The starting design was a 123-residue nanobody (VHH) modelled against a cupin type-1 domain-containing protein. It sat across a patch of strands and adjoining loops, which it engaged with all three CDRs and part of its framework.

Target sequence: MPINKEGKVDKGWGYELIFASNDLYCGKIMVFNRKGAKFSMHYHAKKDESWFVNAGKFLLSWIDTKDATLYTKELNEGDTWRNIPFLPHQVQCLTDNGSITEVSTADDPNDNYRIIKGDNQTSPATTEEK

Starting nanobody sequence: EVQLVESGGGVVQPGGSLRLSCAASGFTGSVLFTYWYRQAAGIERELIASITNDGSRNYVDSVKGRFTISRDNSENTMYLQMNSLRAEDTGLYYCTALITPRTGGGEYYGVYWGQGTLVTVSS

Structure prediction before any mutation:
């Protein structure tokens, strides 16, 4: 029987609360800590995931695997989205706070292929204090 | 003025090999990532392989073990080596790339397509 892993993972855009992670599936809550916060545009070669917007508004960007066209869409509270394998995706929080629940197939930190960097630890030489 | 040009297509017998090239030009920034697609007549275009700027490569199951994607960062050229070709591999092969057209322009990027190169696998 798979044993779930749990934990908090800090990120430059906020943090993830992992509430289930095993060889079959993963569940996490992504918490965005400021207006403009965003994670990398990236894709997974194996992971298939779905989102539910808990709170806030987001600008979703993705590259559709069928036509390689960059699309954008606003996601609002209660909206859902699915990222199939190979589909590059990014969200940017449009509100002061935001939260998305993610459920997926098994999580593998090495199955994450970043194309465009998201928010990193802001250096003192930037406008981070805002 | 960003341009992708594919080459290397042709007619080959089953079991044969071809190497496709995708040359990217018209920018001072970088190629952030590339897909290769193929499209057979009457079928929707199919993604087959991807490569990131750092060289990480991924494939769909139908080509895994037979095709190899690669890139030459010094020439902004991406490659698809196709081995053990089968009749069902016949089609028009496209490269696409996510490119930031200007060095230091960070936030601006676009997706660009080549016109395709034809691969025919027949006896």
């Amino acid at each position: 029987m798979p044993i779930n892993k749990e934990g908090k993972v800090d990120k430059g855009w906020g943090y993830e609360l992992i509430f289930a992670s095993n060889d079959l599936y993963c569940g996490k809550i992504m918490v965005f800590n400021r207006k403009g916060a965003k994670f990398s545009m990236h894709y997974h070669a194996k992971k298939d995931e779905s989102w539910f917007v808990n709170a806030g508004k987001f600008l979703l960007s993705w590259i559709d695997t069928k036509d390689a066209t960059l699309y954008t869409k606003e996601l609002n509270e209660g909206d859902t989205w699915r990222n199939i394998p190979f589909l590059p995706h990014q969200v940017q929080c449009l509100t002061d706070n935001g939260s998305i629940t993610e459920v997926s197939t098994a999580d593998d930190p090495n199955d994450n292929y970043r194309i465009i960097k998201g928010d990193n630890q802001t250096s003192p030489a930037t406008t981070e204090e805002k | 003025e960003v341009q992708l040009v594919e080459s290397g297509g042709g007619v080959v017998q089953p079991g044969g090999s071809l190497r496709l090239s995708c040359a990217a030009s018209g920018f001072t920034g970088s190629v952030l990532f590339t897909y290769w697609y193929r499209q057979a007549a009457g079928i929707e275009r199919e993604l087959i392989a991807s490569i990131t700027n750092d060289g990480s490569r991924n494939y769909v199951d139908s080509v895994k073990g037979r095709f190899t994607i690669s890139r030459d960062n010094s020439e902004n050229t991406m490659y698809l080596q196709m081995n053990s070709l089968r009749a069902e591999d016949t089609g028009l092969y496209y490269c696409t790339a996510l490119i930031t057209p200007r060095t230091g322009g960070g936030e601006y990027y676009g997706v660009y397509w080549g016109q395709g190169t034809l691969v025919t696998v027949s006896s």

Residues are numbered sequentially along each chain, not by an antibody scheme. All structures and all statements about binding here came from computation, not experiment.

In CDR1, F33 lay against target Y43, P88 and I115, and Y35 hydrogen-bonded to the backbone of target F86. CDR2 covered target Y43, A45, F86 and Y113, with a hydrogen bond from binder S50 to target Y43. CDR3 met a nonpolar surface formed by target I63, A68, L70 and I116. Framework residues Y37 and W113 bonded to the target backbone at T65 and D67, respectively. Each trial was compared with the best design so far, called the reference, and all mutations were in the binder.

Trial 1 combined F33W with Y109I. F33 had touched target Y43, P88 and I115, and Y109, in CDR3, had rested on target L70 and I116. The variant ranked worse than the starting design and was dropped. It could not be placed reliably on the target. The larger indole may have crowded its site, or isoleucine may have lacked the reach of tyrosine, but the effects could not be separated.

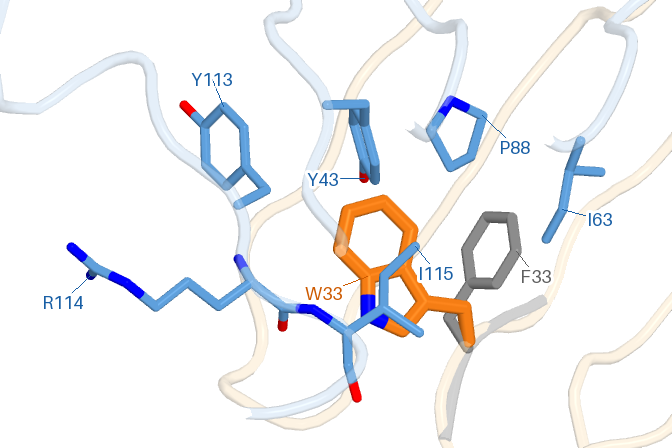
F33W laid onto the reference pose, with the old side chain in gray, the new one in orange and target Y43, I63, P88, Y113, R114 and I115 in blue. Here and below, any dashes link polar atoms that lie close in one sampled model; the text follows the consensus of the predictions, so the two can differ.

Trial 2 introduced Y108T at a CDR3 position with no persistent target contact. Predicted affinity increased, and the variant became the reference. Threonine also stayed clear of the target, while binder V111 lost its contact with target I63. The contacts did not explain the gain.

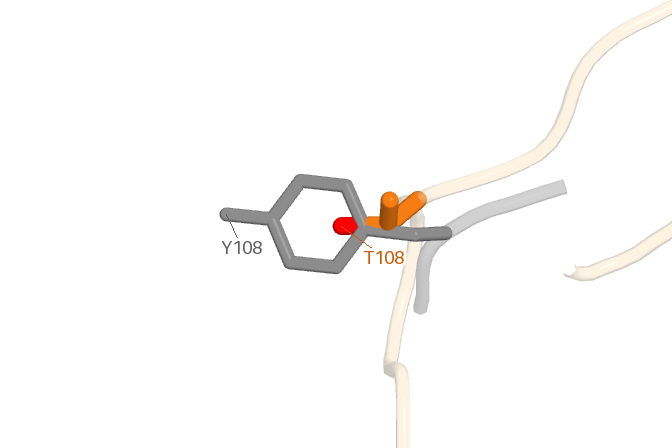
Y108T, with no target residue near enough to be drawn.

Trial 3 tested Y109F, removing the hydroxyl from the ring that lay on target L70 and I116. Predicted affinity decreased sharply, and the mutation was discarded. No dependable pose emerged. The hydroxyl apparently mattered, perhaps to the conformation or solvation of the loop, although it had shown no hydrogen bond to the target.

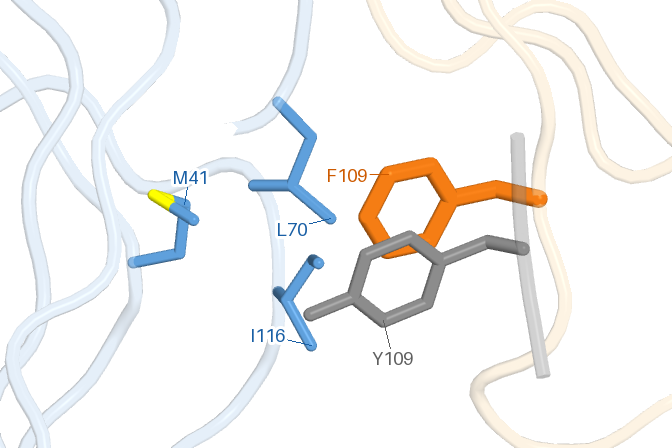
Y109F beside target M41, L70 and I116.

Trial 4 paired Y109F with L98F, also in CDR3. L98 had contacted target I63 and I116, next to Y109 on L70 and I116. The pair underperformed the reference in silico and was not kept. F98 lay on target I63 and A68, and F109 on I63 and I116. Binder E44 gained a salt bridge to target K66, and binder E107 reached I116. However, binder F33 left target P88, Y37 left target A68, and N58 lost a hydrogen bond to target Y43. The setback was smaller than with Y109F alone, suggesting that the added ring partly compensated.

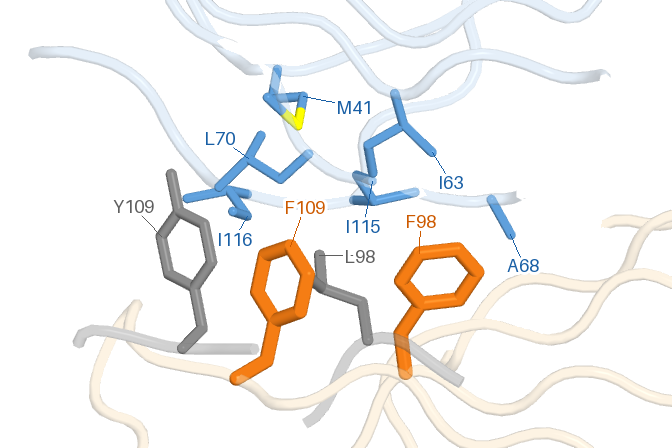
L98F and Y109F among target M41, I63, A68, L70, I115 and I116.

In trial 5, Y109F was accompanied by T52I in CDR2. In the reference, T52 only grazed target Y43, Y113, R114 and I115, while Y109 covered L70 and I116. This variant ranked far worse and was set aside. Its binding mode was unresolved. Because Y109F alone had fared similarly, the result said little about T52I.

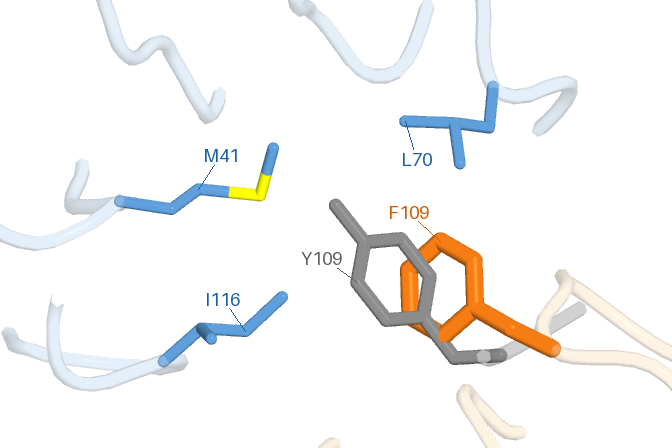
Y109F superimposed on the reference pose, near target M41, L70 and I116.

Trial 6 made F33I and Y59W. F33 had sat against target Y43, P88 and I115, whereas Y59, in CDR2, had merely brushed target F86. Predicted affinity decreased, so the reference stood. The model gave no trustworthy placement. A β-branched residue may have fitted position 33 poorly, though the tryptophan could also have been responsible.

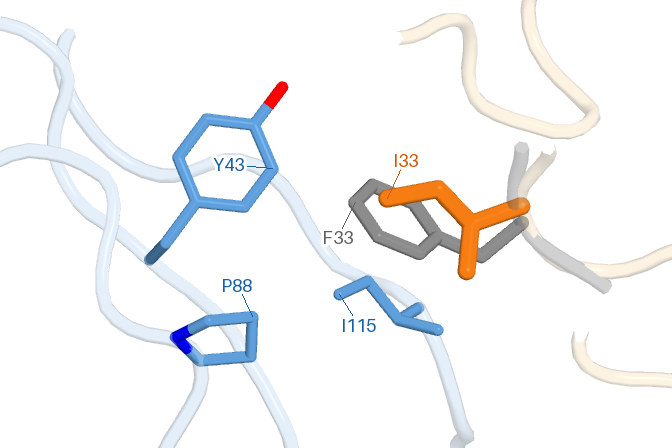
F33I with target Y43, P88 and I115.

Trial 7 examined Y35V. This CDR1 tyrosine had touched target A68 and P88 and hydrogen-bonded to the backbone of F86. The variant underperformed by a wide margin in silico and was rejected. No well-defined complex was obtained. Valine is short and has no hydroxyl, so it probably gave up both the backbone bond and much of the packing.

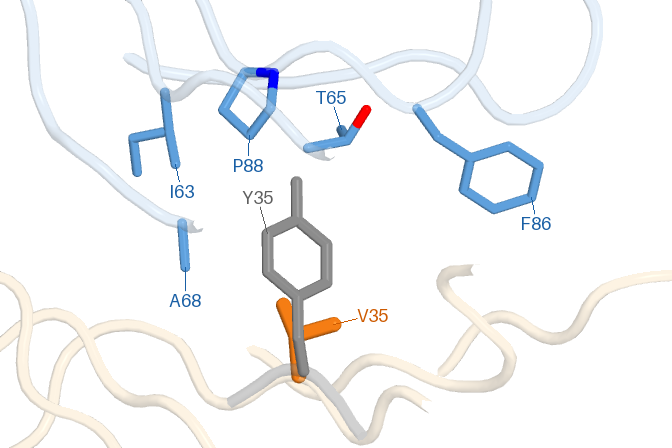
Y35V with target I63, T65, A68, F86 and P88.

Trial 8 introduced R57S in CDR2, where arginine had made no lasting contact with the target. The variant ranked better and became the reference, now carrying Y108T and R57S. Serine made no stable contact either, and neighbouring N58 lost its hydrogen bond and packing with target Y43. These changes did not account for the improvement, which may have reflected altered charge or loop geometry.

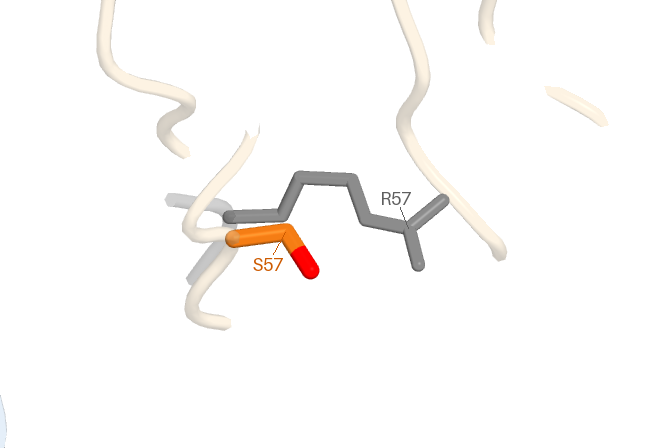
R57S, with no target residue within drawing range.

Trial 9 tested L98I, exchanging the leucine on target I63 and I116 for its isomer. A large decrease in predicted affinity followed, and leucine was retained. The variant's position on the target was uncertain. With size and hydrophobicity essentially unchanged, branching closer to the backbone was the likely difficulty.

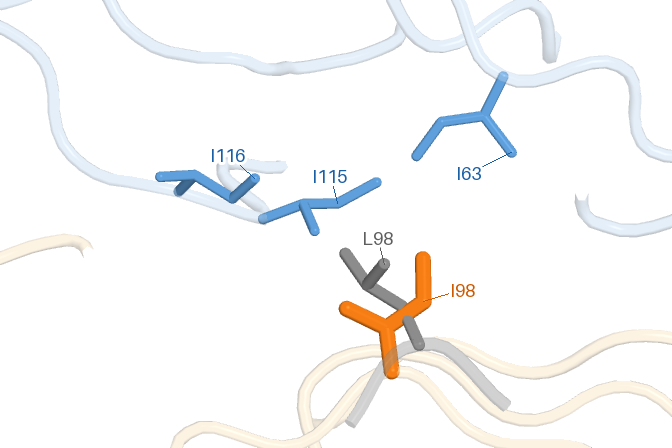
L98I near target I63, I115 and I116.

Trial 10 combined F33L with T52I. In the reference, F33 contacted target P88 and I115, and T52 contacted Y43. The double mutant strongly outperformed it in silico, and both mutations were carried forward. L33 lay against target I63 and I115, I52 spanned target Y43 and Y113, and binder N58 gained a hydrogen bond to Y113. Leucine plausibly suited the aliphatic patch, while isoleucine offered the tyrosine rings more nonpolar surface than threonine had. Neither mutation was tested alone, so the credit belonged to the pair.

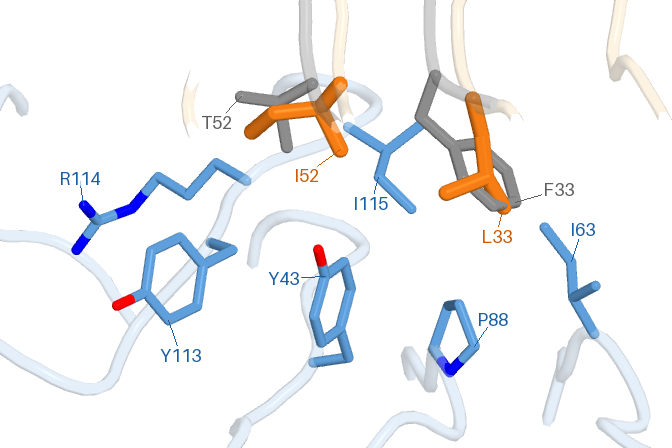
F33L and T52I with target Y43, I63, P88, Y113, R114 and I115.

Trial 11 applied Y109F to the new reference, in which Y109 rested on target I116. It ranked worse, and tyrosine stayed. F109 touched both L70 and I116, while binder Y35 lost contact with target A68. Tyrosine was thus preferred in this background too, for reasons that the ring's own contacts did not reveal.

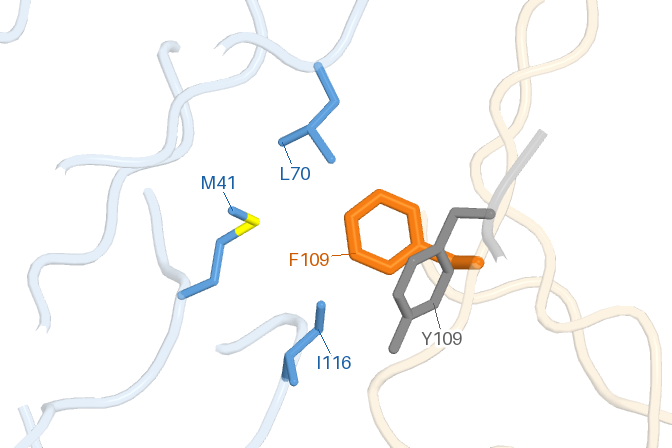
Y109F alongside target M41, L70 and I116.

Trial 12 made S50Y in CDR2. The serine had hydrogen-bonded to target Y43 and lain against F86. Predicted affinity decreased steeply, leaving the reference unchanged. No credible pose was found. Although tyrosine also bears a hydroxyl, it holds it much farther from the backbone, and the ring probably overfilled the space.

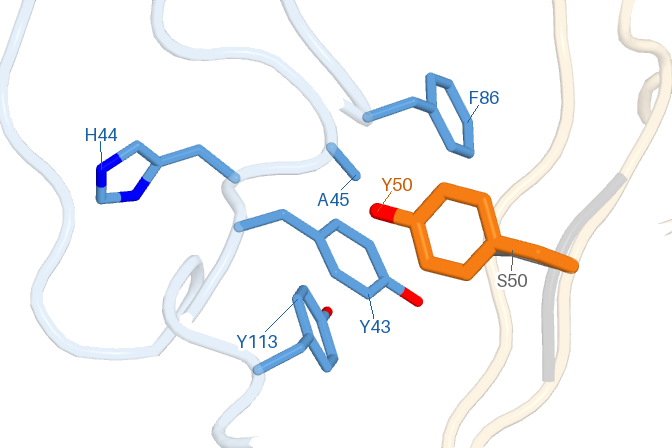
S50Y laid onto the reference pose, with target Y43, H44, A45, F86 and Y113.

Trial 13 joined L98F with T100L in CDR3. By then L98 only skimmed target I63 and I115, and T100 had no consistent contact. The variant ranked about level with the reference and was not adopted. F98 reached target I63, L70, I115 and I116, whereas L100 remained unengaged. The site seemed able to accommodate a ring, but broader contact brought no net benefit.

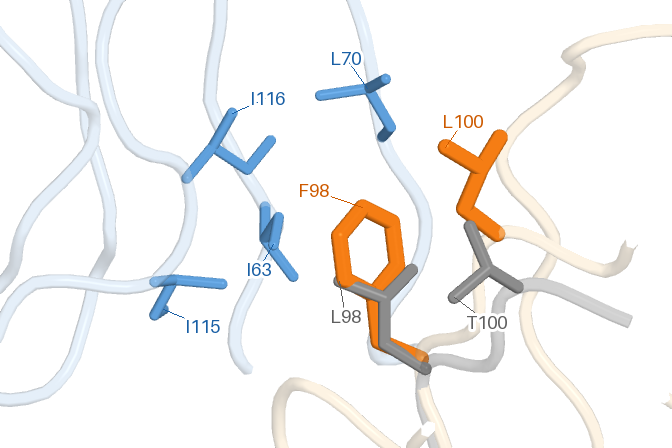
L98F and T100L with target I63, L70, I115 and I116.

Trial 14 tested L33I, replacing the leucine that lay on target I63 and I115. The variant ranked far worse and was dropped. I33 kept only the contact with I115. Binder L32 picked up target I116, and Y35 picked up target I63 and T65, but the hydrogen bonds from Y35 to the target F86 backbone and from S50 to target Y43 disappeared. Framework L47 also parted from F86. β-Branching appeared to disturb the seating of the wider interface, consistent with trial 6.

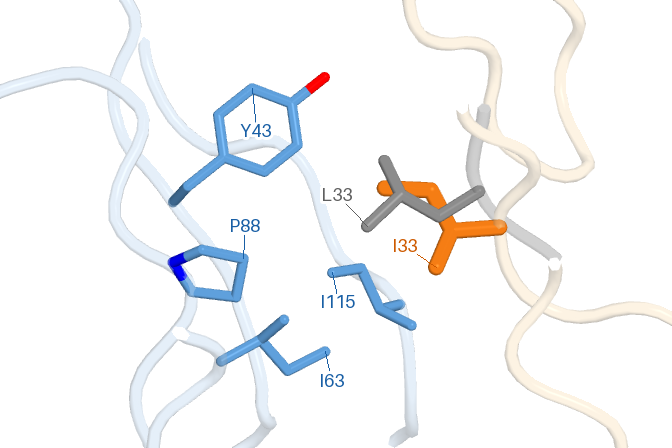
L33I among target Y43, I63, P88 and I115.

Trial 15 introduced S50F at the serine that bonded to target Y43 and touched F86. In silico it underperformed severely, and serine was kept. F50 contacted both target rings but could not form the hydrogen bond. Binder L32 and Y35 gained the same contacts as in trial 14, Y35 again lost its backbone bond, L47 left target F86, and N58 left target A45. Together with S50Y, this suggested that an aromatic side chain here displaced the binder's neighbouring anchors.

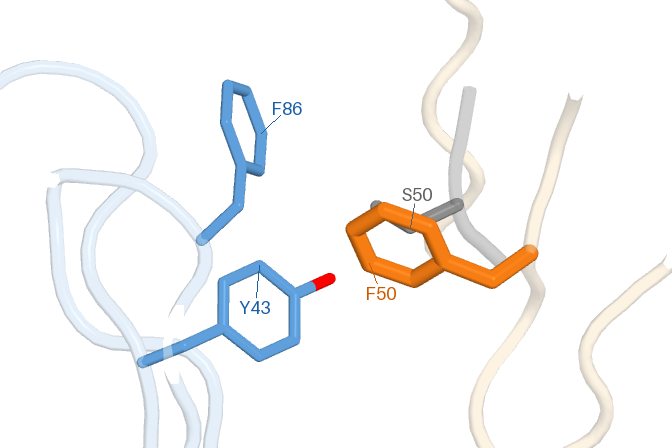
S50F with target Y43 and F86.

Trial 16 examined T100L alone, at the CDR3 threonine that lacked a regular target partner. Predicted affinity was essentially unchanged, and the reference was retained. Leucine found no partner either, so the added hydrophobic surface presumably had nothing to bury against.

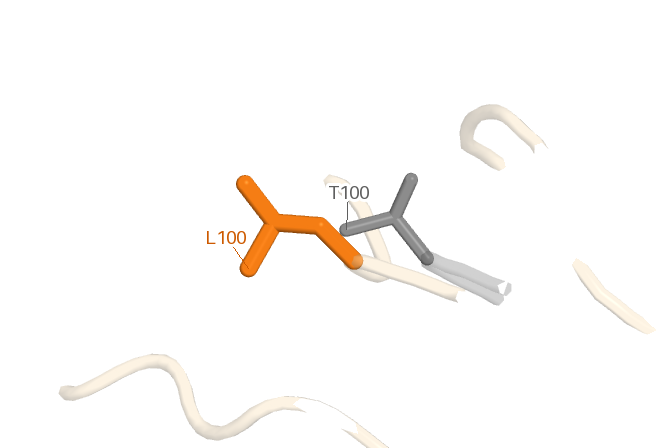
T100L, with no target residue close enough to show.

The best design overall was that of trial 10, which carried F33L, T52I, R57S and Y108T. It ranked far better than the starting nanobody, and its interface was predicted with confidence.

Final nanobody sequence: EVQLVESGGGVVQPGGSLRLSCAASGFTGSVLLTYWYRQAAGIERELIASIINDGSSNYVDSVKGRFTISRDNSENTMYLQMNSLRAEDTGLYYCTALITPRTGGGETYGVYWGQGTLVTVSS

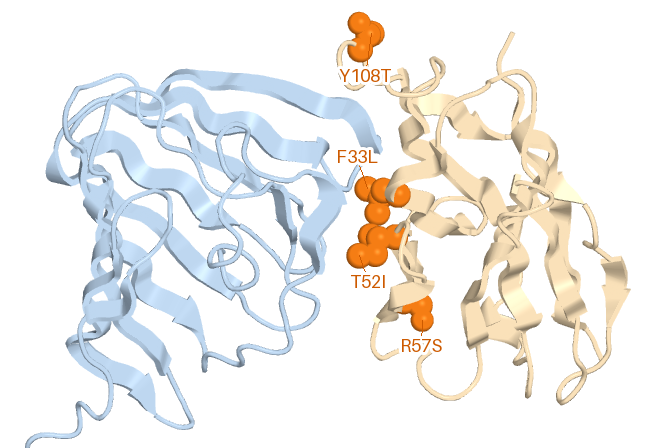
The final complex, with the target in pale blue, the binder in pale orange and the side chains at F33L, T52I, R57S and Y108T as orange spheres.

For this target, the predictions favored closely fitted nonpolar side chains surrounded by hydrogen bonds. Binder L33 on target I63 and I115, and I52 on target Y43 and Y113, were favored as a pair. Position 50 was best served by a small hydrogen-bonding residue facing target Y43, position 35 by a tyrosine reaching the target F86 backbone, and position 109 by a tyrosine over target I116. In the final model, binder N58 also bonded to target Y43 and Y113. Framework Y37, R45 and W113 held the backbone of the target's T65–D67 loop, supported by binder L47 and a salt bridge from E44 to target K66, although none of these positions was varied.

The predictions disfavored aromatic rings at 50, isoleucine in place of leucine at 33 or 98, valine at 35 and loss of the hydroxyl at 109. They did not reward extra hydrophobic contact for its own sake, least of all when hydrogen bonds were lost with it. Away from the contact surface, they favored small polar residues at 57 and 108, for reasons the modelled contacts left open.